Researcher: This site sets a polar backbone edge beside greasy and charged side chains, so a binder has to replace water's hydrogen bonds while fitting an uneven surface. The target is the Tol-pal system-associated acyl-CoA thioesterase from Asticcacaulis, and the binder is a 66-residue minibinder.

Target sequence: MSDIPEQSLAGRLVGDEHHLLVRVYYEDTDFSGVVYYANYMKFFERGRSDYLRLIGVHHYELAQMDPPLAFAVTHIDITYKAPAKIDDIVLVRSRSTGVKGAQFFLHQRIERDGVLLCEAHFDAVCIGFDGRPRRLPRLLVNAINHTVTDKKPE

Starting binder: MDDDYLKVTIRIDPPRFFSLSALLDALDEAIKAPLSDDGRDDEAEFTFRDGDSKIDISVRRRPRRQ

How do they meet?

Modeller: Every structure and outcome here is computed rather than measured. The binder's first strand pairs with the target strand running from T74 to Y80. In the following loop, binder P15 rests on target T74 and V125, and binder F17 on target A70, I127, G128 and F129. The binder's first helix covers target Y37, A38, M41 and K42. This design is the initial baseline.

Researcher: What does Y5E do, at the start of the binder's strand?

Modeller: It is predicted to be neutral. Tyrosine lies against target Y80 and K81, while glutamate touches T79 and forms a salt bridge with K81. The charge pair may just offset the lost ring. The baseline stays.

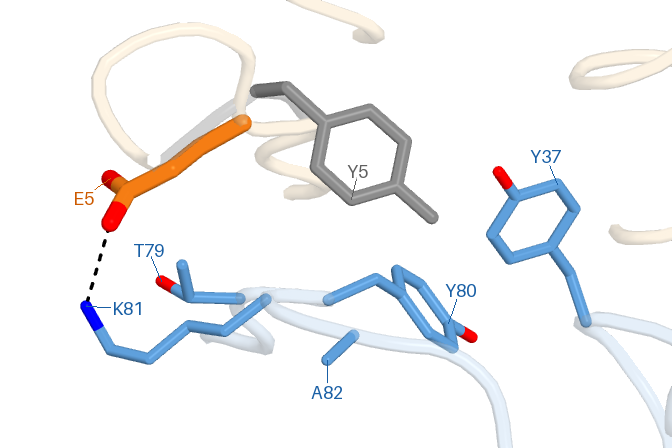
Y5E near target T79, Y80 and K81, with the old side chain gray, the new one orange and target residues blue. These views use one predicted model apiece and draw its polar contacts as dashes; the description keeps to bonds found in a majority of the models.

Researcher: And L20N, in the helix?

Modeller: Predicted affinity is essentially unchanged, so the edit is not kept. Neither side chain holds a steady contact, though binder I31 picks up target Y80.

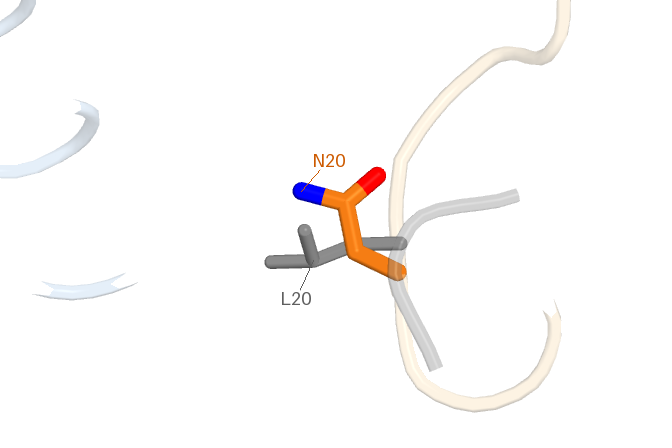
L20N, with no target residue close enough to draw.

Researcher: How about L24Y+D28F+I31G, along that helix?

Modeller: The calculation disfavors this variant. Where leucine spans target A38, M41 and K42, tyrosine keeps only A38. Phenylalanine 28 merely grazes target Y36, and glycine gives up isoleucine's contact with target Y37. Binder F17 also loses target I127. Poorer packing is a likely cause, but no single edit can be blamed.

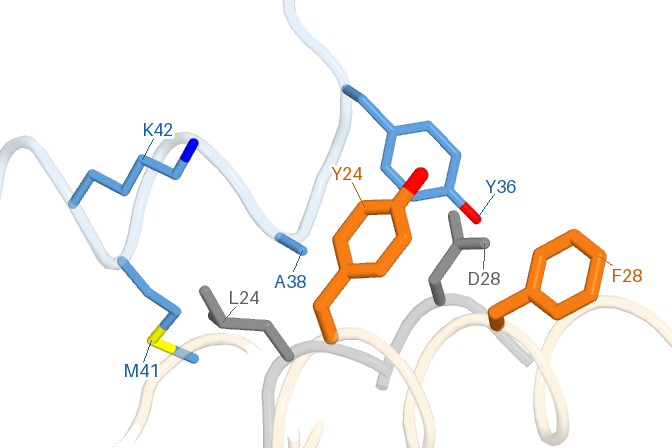
L24Y+D28F beside target Y36, A38, M41 and K42.

Researcher: What about D4E+I12T, at either end of the strand?

Modeller: The pair is predicted to weaken binding. The longer glutamate loses aspartate's salt bridge with target K81 and its packing against T79, which binder Y5 now touches. Threonine preserves the backbone pairing with target T74 and adds a hydrogen bond to the V73 backbone, apparently too little to rescue the variant.

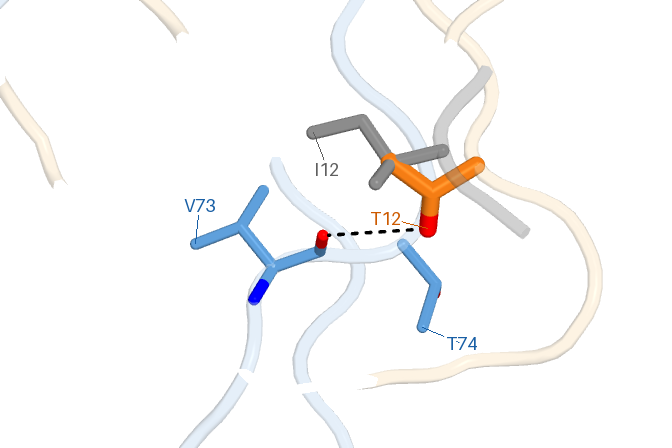
I12T beside target V73 and T74.

Researcher: And R11K, within the strand?

Modeller: The calculation is indifferent, and arginine stays. Both long, positive side chains lie against target H75, suggesting that this contact does not need arginine's particular tip.

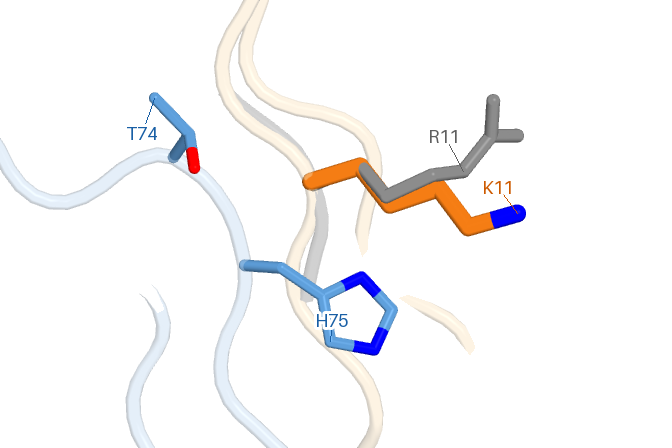
R11K near target T74 and H75.

Researcher: What does Y5Q do?

Modeller: It is predicted to be neutral and is set aside. Glutamine trades the ring's contacts with target Y80 and K81 for T79. Together with Y5E, this suggests that neither a ring nor a charge is essential here.

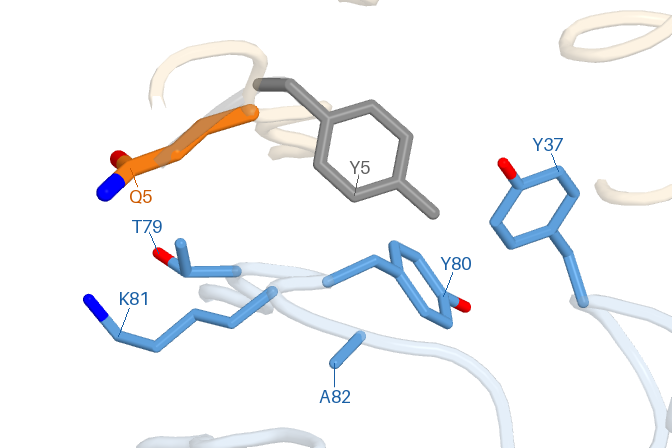
Y5Q near target T79, Y80 and K81.

Researcher: And I31K, on the helix?

Modeller: Predicted affinity decreases. Lysine still reaches target Y37, as isoleucine does, so the contacts alone don't explain it. Plausibly, a flexible, charged chain suits this aromatic surface less well than a branched hydrocarbon.

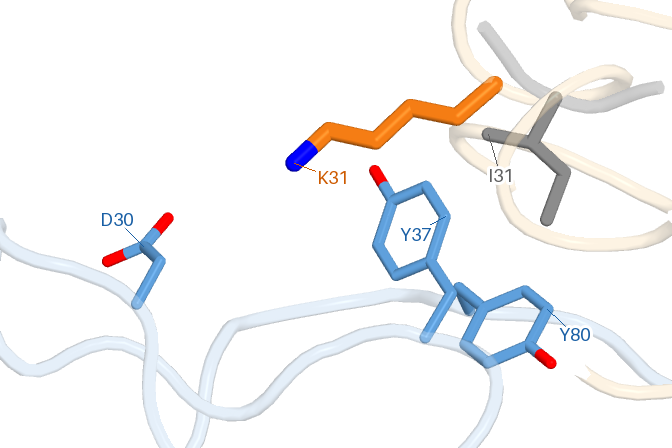
I31K with target D30, Y37 and Y80.

Researcher: How does Y5I+I12H fare?

Modeller: It is predicted to be deleterious. Isoleucine 5 only brushes target T79 and Y80, without tyrosine's hold on K81. Histidine keeps the backbone pairing, leans on target T74 and hydrogen-bonds to the V73 backbone. Both polar replacements of I12 appear in disfavored variants, although neither is tested alone.

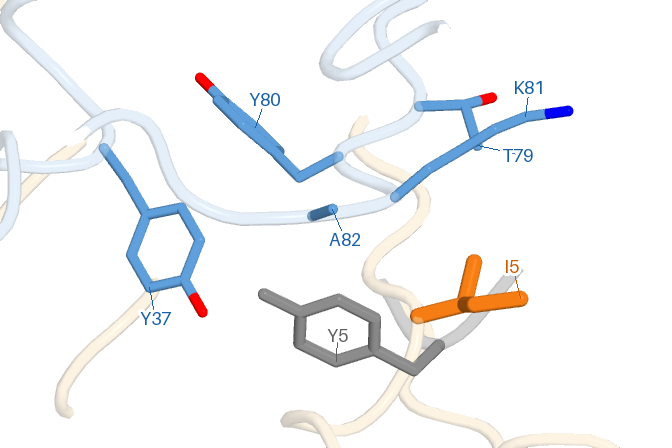
Y5I near target T79, Y80 and K81.

Researcher: What about F17V+L24V, in the loop and helix?

Modeller: This variant is predicted to strengthen binding and becomes the baseline. Valine 17 only skims target A70 and I127, far less coverage than phenylalanine gives. Valine 24 retains target A38, M41 and K42, and binder L20 now meets K42. Smaller side chains may let the helix settle closer, but the credit cannot be divided.

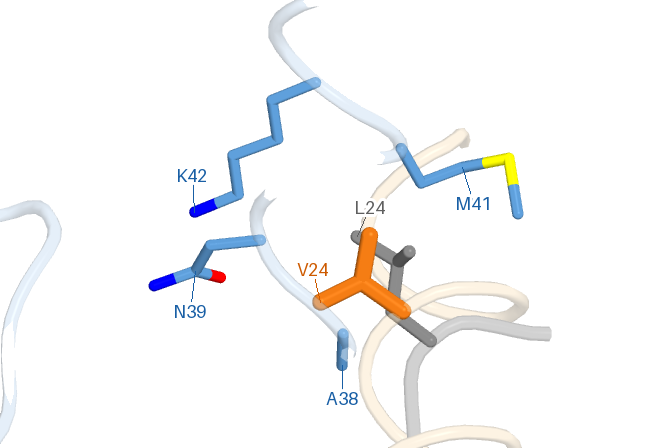
L24V against target A38, N39, M41 and K42.

Researcher: And L6Y+P15S+R16S, across the strand and loop?

Modeller: These edits are predicted to diminish binding. Tyrosine reproduces leucine's packing on target Y37 and Y80 and its backbone pairing with Y80. Neither serine holds a contact, so proline's seat on target T74 and V125 goes, along with arginine's faint touch on A72 and I127. Losing the rigid, nonpolar proline is a plausible cause, though not isolated.

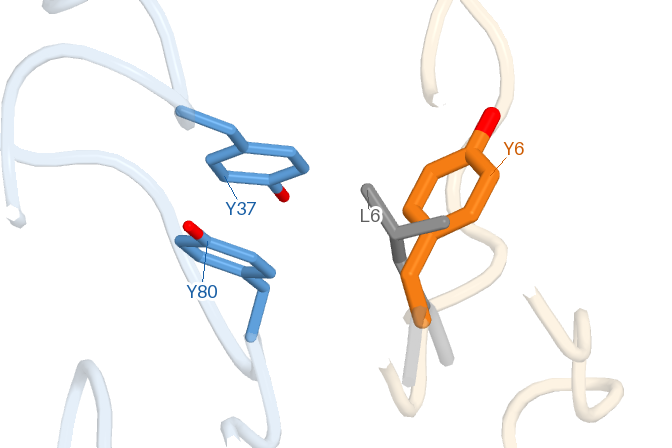
L6Y beside target Y37 and Y80.

Researcher: What happens with R11F+R16I+V24N?

Modeller: Predicted affinity decreases. Phenylalanine sits more firmly on target H75 than arginine does, and position 16 stays peripheral. Asparagine largely withdraws from target A38, M41 and K42, and binder L20 loses K42. A polar amide may suit that patch poorly, although the other edits could contribute.

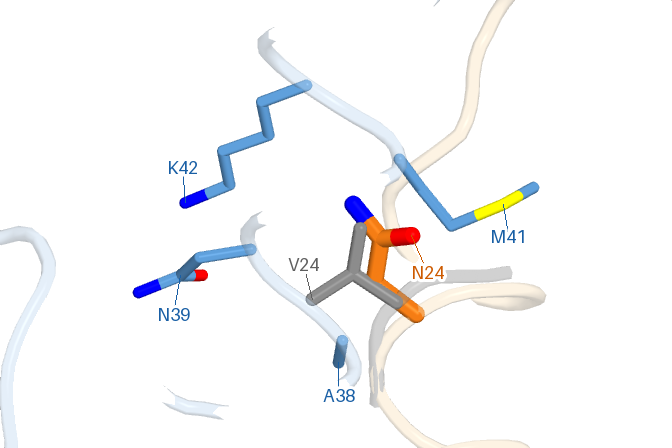
V24N near target A38, N39, M41 and K42.

Researcher: And P34F, toward the end of the helix?

Modeller: It is favored by the calculation and joins the baseline. Neither residue has a steady target contact, but neighboring binder L35 now rests on target Y37. Proline lacks the backbone NH used in helical hydrogen bonds, so replacing it may help indirectly by reshaping this end of the helix.

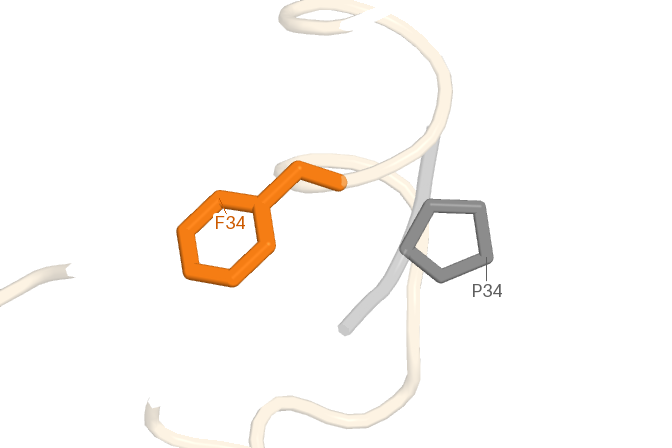
P34F, with no target residue near enough to show.

Researcher: How about L20Y+L27M?

Modeller: The pair is predicted to be neutral, leaving the baseline in place. Leucine 20 touches target K42 and E45, whereas tyrosine covers M41 and E45 and hydrogen-bonds to R48 and the M41 backbone. Methionine extends position 27's reach from target A38 to M41, I78 and Y80, and binder K7 hydrogen-bonds to target T79. The cost of shedding water and ordering side chains may cancel these gains.

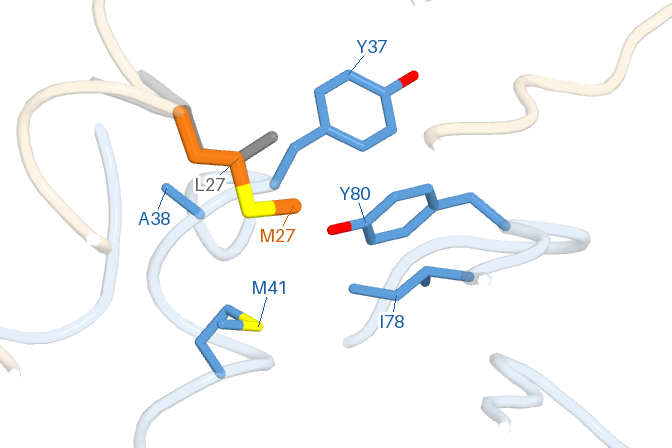
L27M among target Y37, A38, M41, I78 and Y80.

Researcher: What does K32D do, on the same helix?

Modeller: Predicted affinity hardly moves, and lysine stays. It only grazes target Y36, and aspartate has no lasting contact, so the charge reversal probably lies too far out to matter.

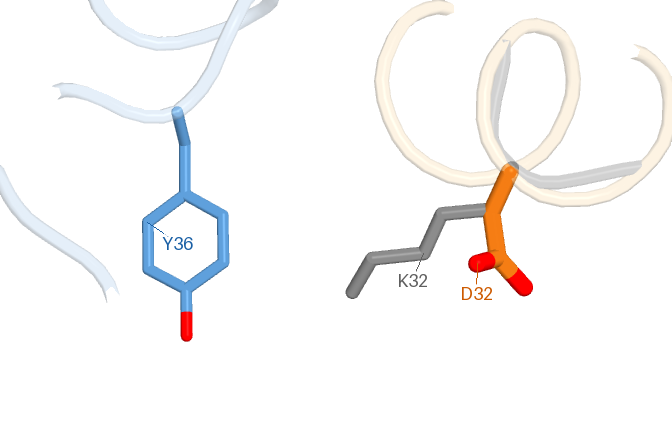
K32D near target Y36.

Researcher: And L20I+L27M?

Modeller: The calculation has no clear preference, so neither edit is kept. Isoleucine adds target M41 to leucine's K42 and E45, while methionine adds M41 to A38. Extra contact with M41 seems insufficient by itself.

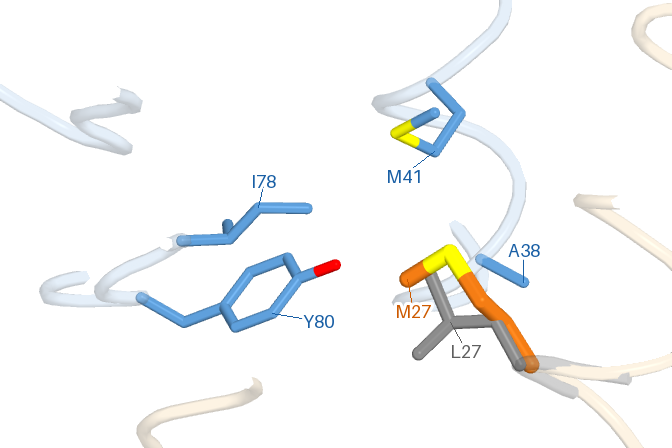
L27M with target A38, M41, I78 and Y80.

Researcher: What about Y5D+L20F+L23I?

Modeller: This variant is predicted to boost binding and becomes the baseline. Aspartate replaces tyrosine's packing on target K81 with a salt bridge and touches T79. Phenylalanine spreads over target M41 as well as K42 and E45, while isoleucine 23 loosens leucine's contact with M41. Elsewhere, binder K7 hydrogen-bonds to target T79, binder I12 meets target V73 and binder F18 meets target F129, although binder V24 loses K42. The gain may come from a better overall seating, and no one edit can claim it.

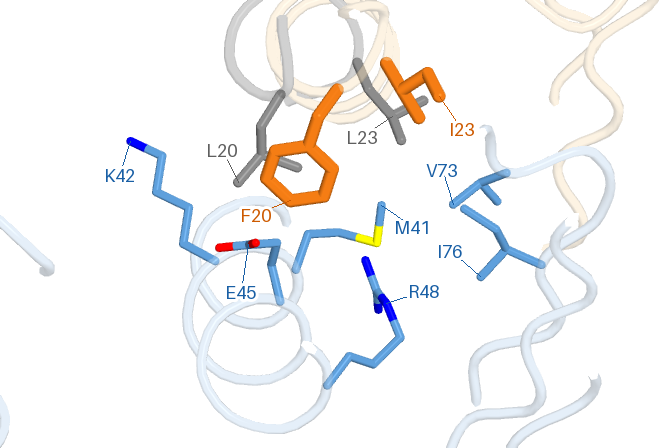
L20F+L23I near target M41, K42, E45, R48, V73 and I76.

Researcher: And L35V, at the helix end?

Modeller: It is predicted to be neutral, and leucine remains. The shorter valine no longer reaches target Y37, which suggests that this contact is dispensable and may not explain the benefit of P34F.

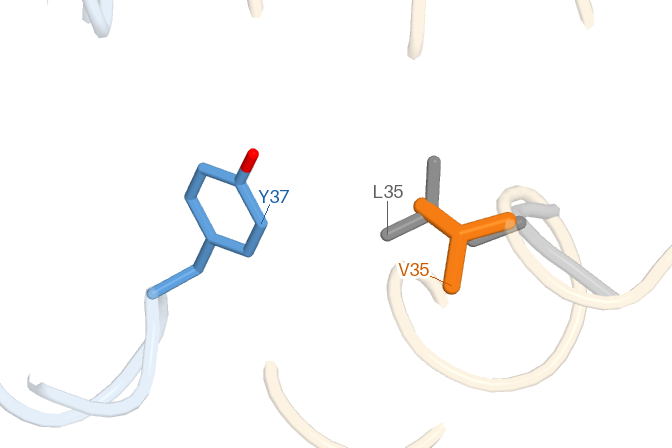
L35V near target Y37.

Researcher: What does F20N do?

Modeller: Predicted affinity stays about level, so phenylalanine is retained. Asparagine gives up the ring's packing on target M41, K42 and E45 and only brushes E45 and R48, while binder V24 regains K42. As with L20N, position 20 appears tolerant, which cautions against crediting the ring for the earlier gain.

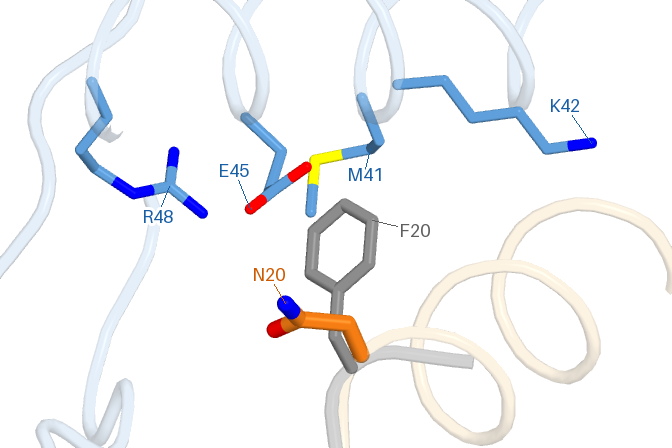
F20N beside target M41, K42, E45 and R48.

Researcher: How about R11V+L27F?

Modeller: The calculation rates it level with the baseline, which stays. Valine has less contact with target H75 than arginine, while phenylalanine adds target Y37 and Y80 to leucine's A38 and M41. Binder I10, F20 and V24 gain target M41, V73 and K42 respectively, but F20 loses K42 and binder I31 loses Y80. The packing seems redistributed with little net benefit.

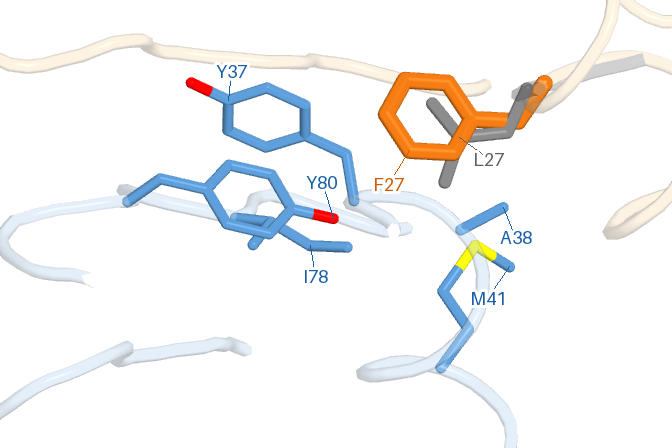
L27F among target Y37, A38, M41, I78 and Y80.

Researcher: Which design is best overall?

Modeller: The one carrying Y5D+F17V+L20F+L23I+L24V+P34F. Its predicted binding is far better than the starting design's, and its interface is modelled with confidence.

Final binder: MDDDDLKVTIRIDPPRVFSFSAIVDALDEAIKAFLSDDGRDDEAEFTFRDGDSKIDISVRRRPRRQ

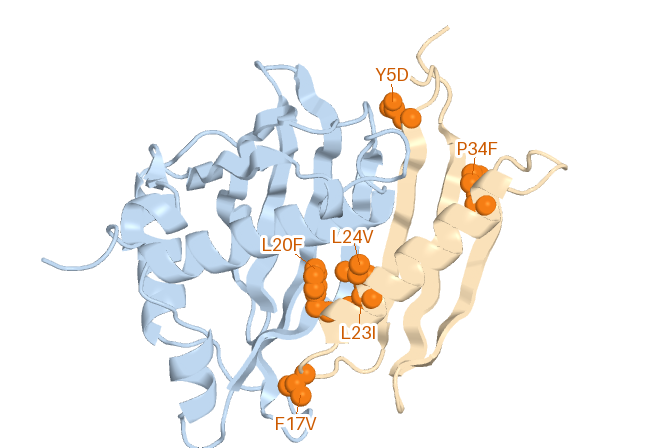
The final complex, with the target pale blue, the binder pale orange and side chains that differ from the start as orange spheres.

Researcher: So what does this target want from a binder?

Modeller: The predictions favor a paired strand backed by nonpolar packing. Binder L6, V8, I10 and I12 make backbone hydrogen bonds with target Y80, I78, I76 and T74, while the polar side chains of binder K7 and T9 bond to target T79 and D77. An acid near target K81 fits, though position 5 also accepts other side chains.

In the loop, the favored design sets P15 on target T74 and V125, and hydrophobic V17 and F18 on the patch around target F129. On the helix, the predictions favor a compact aliphatic residue at 24 against target A38, a nonpolar one at 27 over A38 and M41, and isoleucine at 31 against Y37 and Y80. Phenylalanine is preferred to proline at 34, while positions 20, 32 and 35 appear forgiving.

The clearest thing to avoid is lysine at 31. Glycine there, tyrosine or asparagine at 24, polar residues at 12 and serine at 15 are also suspect, but appear only in disfavored combinations. Enlarging position 27 adds contacts without a predicted gain in the variants tried, so more contact alone is a poor guide.